How does a binder grip a strand whose side chains run from charged to aromatic to greasy? That is the problem posed by this site on a DsrE family protein from a Nitrospinota bacterium. The binder is a 122-residue nanobody, numbered sequentially along its chain. Every structure and binding effect here comes from computation rather than measurement.

Target: MAKKLGILLFNGPDSQDVHTAIGLAESALARGVEVDIFMMHKAVLNSAVPALEALADKGARITVCAHNADQLKAARSEKFHYGSQYDHANIVADSDRYLAFV

Starting nanobody: EVQLQASGGGLVQAGGSLRLSCAASGSDFNVLTRAWYRQSPGKERELVAKSADGRTTYADSVKGRFTISNDAAKNTVDLQMNSLKPEDTAVYYCNALVVYRAGGVLVYDNVWGQGTQVTVSS

Here is the predicted structure of the unmutated complex.
């Protein structure tokens, strides 16, 4: 039975939240847990952190609020999905455990 | 760690009644949602009844026959099943969405109990 971990990132690169979330996500992936990360508000600026693309390469699904990314001119990656609060709601609904970094 | 324990299943004749109970145990958590699901062989697990924020929701197939309620004295959420039909035969699972704080992070955890078999004979 596969388990799903959902993670919300809200704070931008001035916070250590992205690095903490990457560590948790890597541990979860190593245990066969599916990982969904949603970034909104200033957290979309974490798109410039190279370890996030590496995390996507390891199988994490990373979704970025498209509106906030356009608004804040966040770095873009072909490895990320660009969506909205609708996608965030699906992550919350589908996750066995959900962590909110706010 | 939150744990759920379901009980009250069994064999009953069509038209009969059963009451399922789901007890939650653990420390330092709040329950946001309580629900009952069921699964028949060869079918997907389906929502039967859900209680959240003082509101209840029922699958169309059970409306008017099943009632979800809290029992504060026993610290359980119960499913009263009346006018049972053979198609209600399934394994019934209780489920809760809980929230607690761990360090600087809010944790929302979707917890499942073990199933209890309900069998309705014609």
């Amino acid at each position: 039975m596969a388990k799903k971990l959902g993670i919300l990132l809200f704070n931008g690169p001035d916070s250590q939240d992205v690095h903490t979330a990457i560590g948790l996500a890597e541990s979860a992936l190593a245990r066969g847990v599916e990982v969904d990360i949603f970034m909104m508000h200033k957290a979309v600026l974490n798109s410039a952190v190279p370890a996030l693309e590496a995390l996507a390469d390891k199988g994490a699904r990373i979704t970025v609020c498209a509106h906030n990314a356009d608004q804040l001119k966040a770095a873009r990656s072909e490895k990320f999905h660009y969506g909205s609060q609708y996608d965030h709601a699906n992550i919350v609904a589908d996750s066995d455990r959900y962590l909110a970094f706010v | 760690e939150v744990q759920l324990q379901a009980s009250g299943g069994g064999l009953v004749q069509a038209g009969g009644s059963l009451r399922l109970s789901c007890a939650a145990s653990g420390s330092d958590f709040n329950v946001l949602t309580r629900a009952w699901y069921r699964q028949s062989p060869g079918k997907e697990r389906e929502l039967v009844a859900k209680s959240a924020d003082g509101r209840t929701t029922y699958a169309d197939s059970v409306k008017g026959r099943f009632t979800i309620s809290n029992d504060a004295a026993k610290n359980t959420v119960d499913l009263q099943m009346n006018s049972l039909k053979p198609e209600d035969t399934a394994v019934y699972y209780c489920n809760a969405l809980v929230v607690y704080r761990a360090g600087g992070v809010l944790v929302y955890d979707n917890v499942w109990g073990q199933g209890t078999q309900v069998t309705v004979s014609s």

The nanobody's CDR3 loop lies alongside the target strand. Binder Leu106, Tyr108 and Asn110 form backbone hydrogen bonds with target Ala100, Tyr98 and Asp96, respectively. Between them, binder Val105 packs against target Leu99 and Phe101, Val107 against Arg97 and Leu99, and Asp109 forms a salt bridge with Arg97. All substitutions are in the binder.

## Trial 1: position 107

Q: Should V107L be considered a downgrade from the starting design?

A: Yes, a large predicted downgrade. Valine rests against target Arg97 and Leu99, whereas the leucine variant cannot be placed reliably. Valine branches next to the backbone, which favors strand geometry, and leucine may lack the right shape.

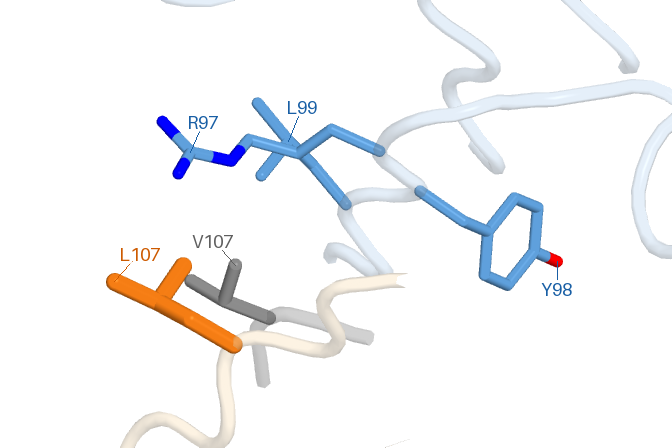
V107L laid onto the earlier pose near target Arg97, Tyr98 and Leu99, with the old side chain gray, the new orange and the target blue. Each close-up shows one of several predicted models, with close polar atoms joined by dashes; the description keeps to bonds found in a majority of the models.

## Trial 2: CDR1 and CDR3

Q: Does binding rise after T33I, G104R, V105I and V107I?

A: No, predicted binding stays about flat. Position 33, in CDR1, still makes no lasting contact. Arg104, unlike glycine, reaches target Asp17 with a salt bridge and the Val102 backbone with a hydrogen bond. The isoleucines at 105 and 107 keep the valines' partners. The added contacts bring no net gain, and the starting design remains the working design.

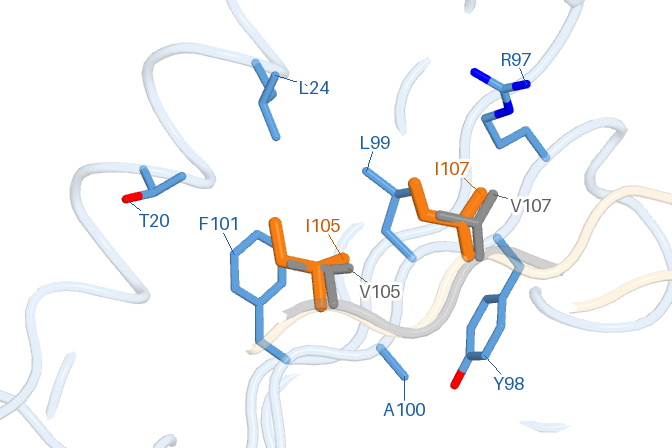
V105I and V107I beside target Arg97, Leu99 and Phe101.

## Trial 3: position 109

Q: Does D109W weaken binding?

A: Yes, sharply, in the prediction. Tryptophan cannot replace aspartate's salt bridge to target Arg97, and no dependable binding arrangement emerges. Lost charge, added bulk or both could be responsible.

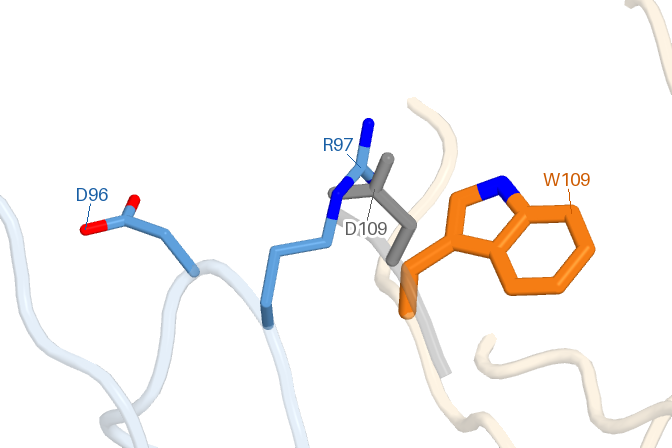
D109W near target Asp96 and Arg97.

## Trial 4: along CDR3

Q: In which direction do Y100E, V105I, Y108R and D109N push binding?

A: Far downward, by prediction. Binder Tyr100 only grazes target Arg97, but the other positions hold the strand, and the variant's placement becomes uncertain. Neutralizing Asp109 is a plausible cause, though this combination isolates nothing.

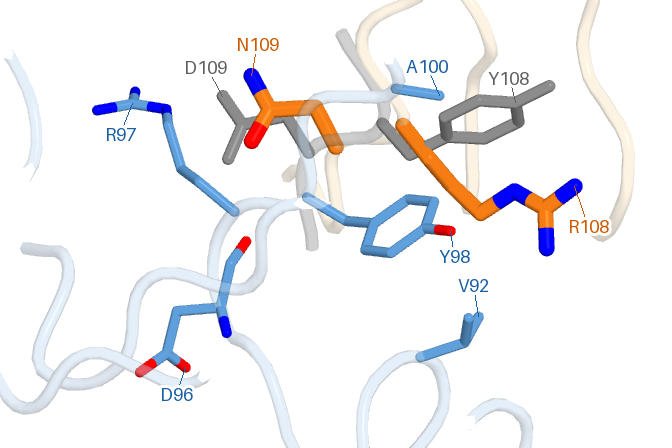
Y108R and D109N near target Val92, Arg97 and Tyr98.

## Trial 5: position 109

Q: True or false: D109Y would outperform the working design.

A: False, it is predicted to underperform badly. Aspartate's pairing with target Arg97 gives way to an unresolved complex. As with tryptophan, a neutral ring seems a poor substitute for a carboxylate facing a positive charge.

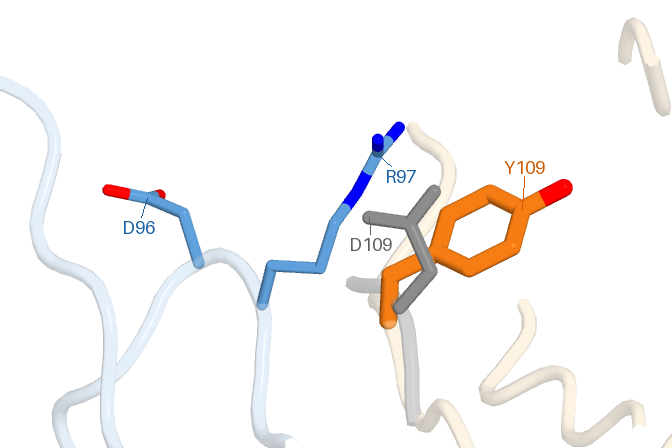
D109Y near target Asp96 and Arg97.

## Trial 6: CDR2 and CDR3

Q: Would G54T, V105G, Y108L and N110D together improve the working design?

A: No, a major predicted setback, with no trustworthy placement. Gly54, in CDR2, has no regular target contact to lose. Glycine at 105 removes a packing side chain, leucine removes the ring against target Tyr98, and Asp110 would put a negative charge beside target Asp96. Any of these might contribute.

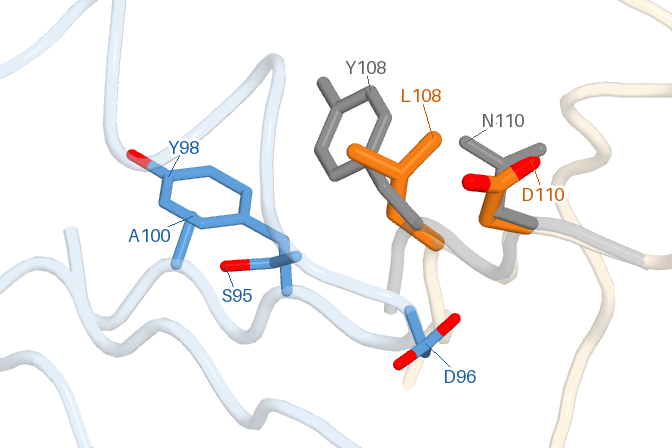
Y108L and N110D laid onto the earlier pose near target Asp96 and Tyr98.

## Trial 7: position 110

Q: Is N110K a downgrade?

A: No, a predicted upgrade. Lysine keeps asparagine's backbone bond and packing with target Asp96, and adds hydrogen bonds to the backbone of Ala93 and Ser95. Its long, positive side chain probably suits the carbonyl oxygens at this helix end. N110K enters the working design.

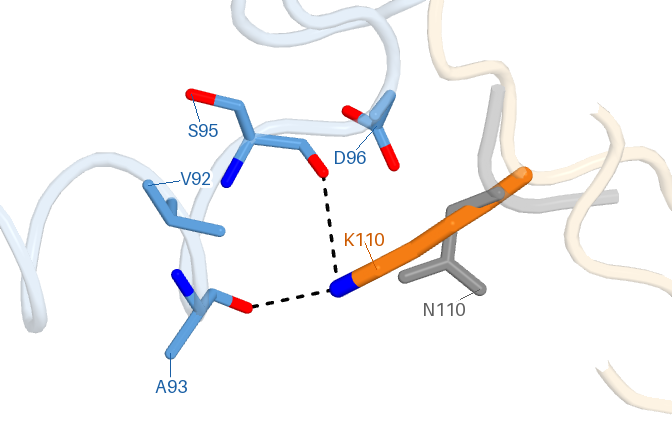
N110K beside target Ala93, Ser95 and Asp96.

## Trial 8: position 108

Q: Does binding rise after Y108T?

A: No, it is predicted to fall. Threonine preserves the backbone bond to target Tyr98 but loses tyrosine's packing against it, presumably because it is too short.

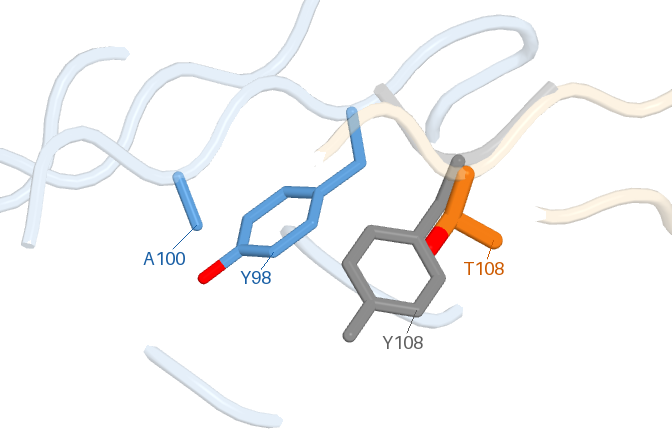
Y108T near target Tyr98 and Ala100.

## Trial 9: position 32

Q: Does L32K weaken binding?

A: No, predicted binding looks unaffected. Neither leucine nor lysine at this CDR1 position consistently touches the target, which likely explains the tie. Leu32 stays.

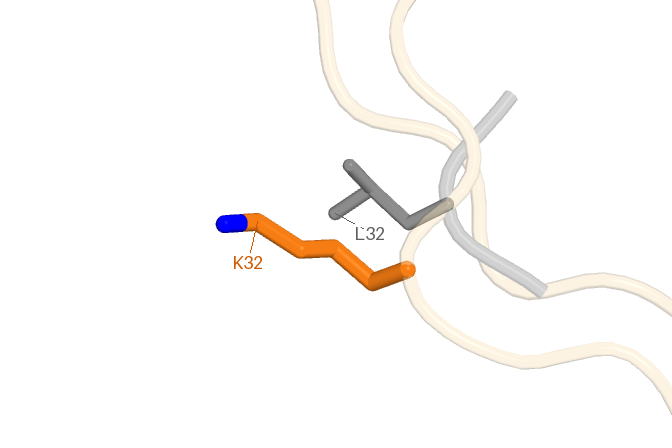
L32K, with no target residue close enough to draw.

## Trial 10: along CDR3

Q: Which way do G104R, V105I, L106R and D109E push binding?

A: Upward, in the prediction. Arg104 gains a salt bridge to target Asp17. Ile105 still packs against Leu99 and Phe101, Arg106 retains the backbone bond to Ala100, and Glu109 maintains the salt bridge to Arg97. No single substitution can take the credit, particularly since G104R and V105I also appear in the tie of trial 2. All four join the working design.

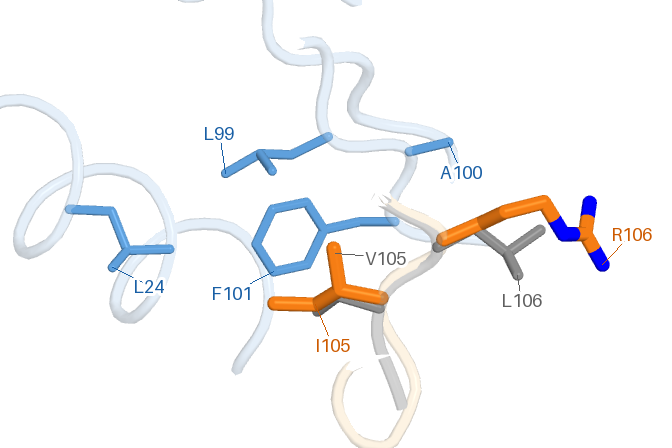
V105I and L106R beside target Leu99, Ala100 and Phe101.

## Trial 11: position 100

Q: True or false: Y100L would outperform the working design.

A: False, the two are expected to roughly tie. Either residue merely brushes target Arg97. Elsewhere, binder Leu32 gains packing with target Val92 and Tyr98, and binder Thr33 with Ala93, while Ile105 loses Leu99. These shifts may offset each other. Tyr100 stays.

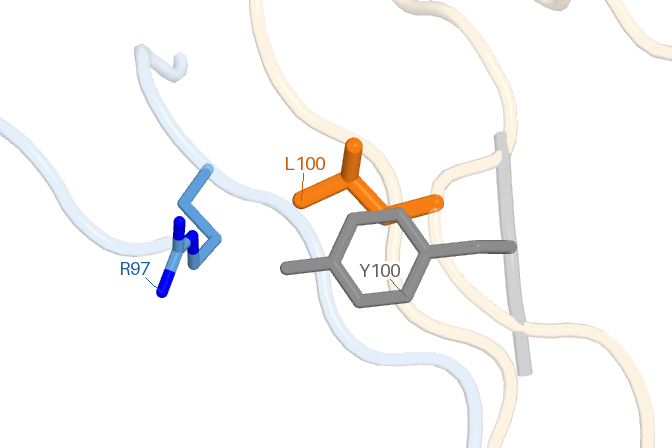
Y100L near target Arg97.

## Trial 12: position 107

Q: Would V107L improve the current working design?

A: No, it is again a large predicted setback. Leucine keeps valine's contacts with target Arg97 and Leu99, but binder Ile105 loses Leu99. That loss also occurs in the tie of trial 11, so contacts alone do not explain the drop. Leucine's shape remains a suspect.

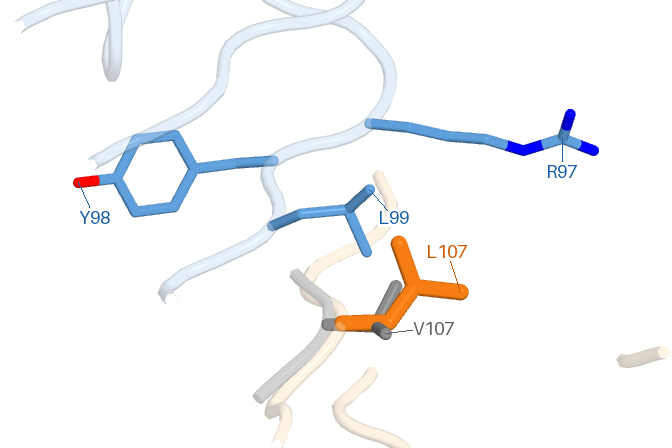
V107L beside target Arg97, Tyr98 and Leu99.

## Trial 13: position 105

Q: Should I105L count as a downgrade?

A: Yes, a predicted downgrade. Isoleucine touches target Leu99 and Phe101, while leucine touches only Phe101. Since the two are isomers, branching near the backbone, which valine shares, probably matters more than size.

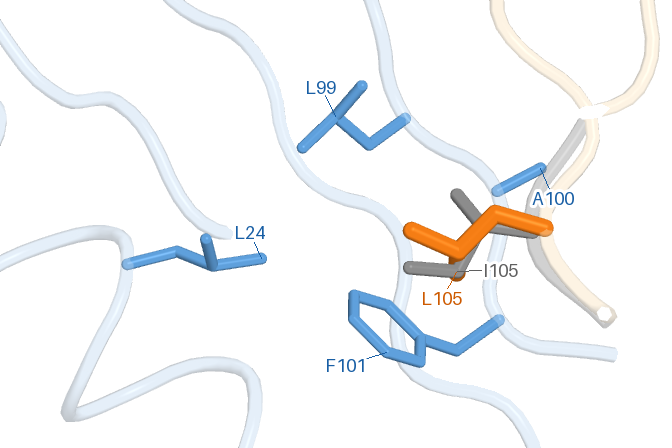
I105L near target Leu99 and Phe101.

## Trial 14: position 108

Q: Does binding rise after Y108R?

A: Yes, it is predicted to rise. Arginine keeps tyrosine's backbone bond and packing with target Tyr98 and also reaches Val92. Binder Arg106 gains packing with target Val102 and Glu109 with Arg97, while Val107 loses Arg97. Reach, which threonine lacks, seems more important here than a ring. Y108R enters the working design, despite belonging to the losing combination in trial 4.

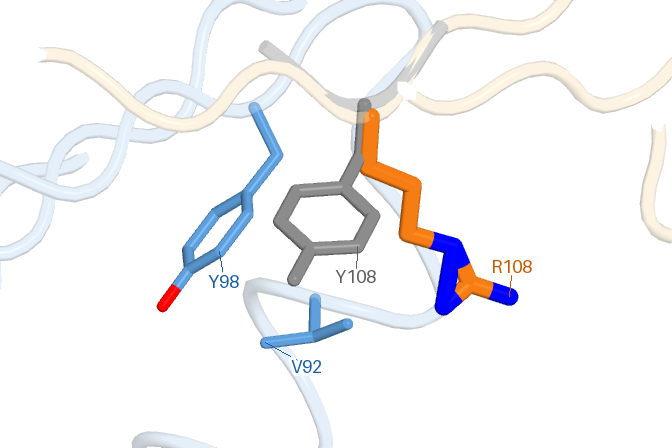
Y108R beside target Val92 and Tyr98.

## Trial 15: position 104

Q: Does R104K weaken binding?

A: No, predicted binding looks much the same. Arginine at this stage has a salt bridge to target Asp17 and a hydrogen bond to the Val102 backbone, while lysine only skims Ala100. Those bonds apparently add little, although Arg104 stays.

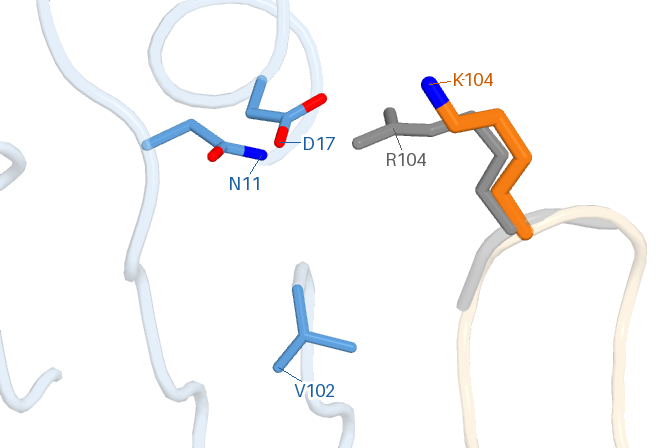
R104K near target Asn11, Asp17 and Val102.

## Trial 16: position 109

Q: In which direction does E109D push binding?

A: Nowhere much, by prediction. Aspartate loses glutamate's packing against target Arg97 but keeps the salt bridge, and binder Lys110 regains a bond to the Ser95 backbone. Charge appears to matter more than length. Glu109 stays.

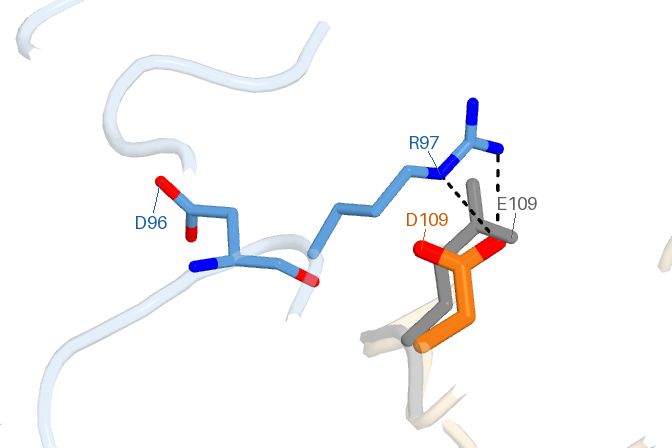
E109D beside target Asp96 and Arg97.

## What the target wants

The best design is that of trial 14, carrying G104R, V105I, L106R, Y108R, D109E and N110K. It is predicted to bind far better than the start, with a confidently modelled interface.

Final nanobody: EVQLQASGGGLVQAGGSLRLSCAASGSDFNVLTRAWYRQSPGKERELVAKSADGRTTYADSVKGRFTISNDAAKNTVDLQMNSLKPEDTAVYYCNALVVYRAGRIRVREKVWGQGTQVTVSS

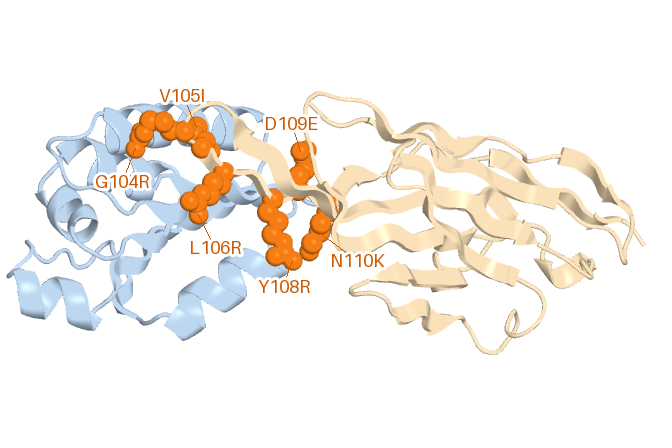
The final complex, with the target pale blue, the binder pale orange and the changed side chains as orange spheres.

The predictions favor a CDR3 strand whose backbone at 106, 108 and 110 pairs with target Ala100, Tyr98 and Asp96. They favor side chains branched near the backbone at 105 and 107, here isoleucine and valine, over target Leu99 and Phe101. Position 108 prefers a long side chain, arginine best among those tried, against target Val92 and Tyr98. Position 109 prefers either acid opposite Arg97, and 110 a lysine reaching the backbone around Ala93. Arg104's salt bridge looks optional, and Arg106 is never tested alone.

The predictions disfavor leucine at 105 or 107, a short side chain such as threonine at 108, and aromatic rings in place of the acid at 109.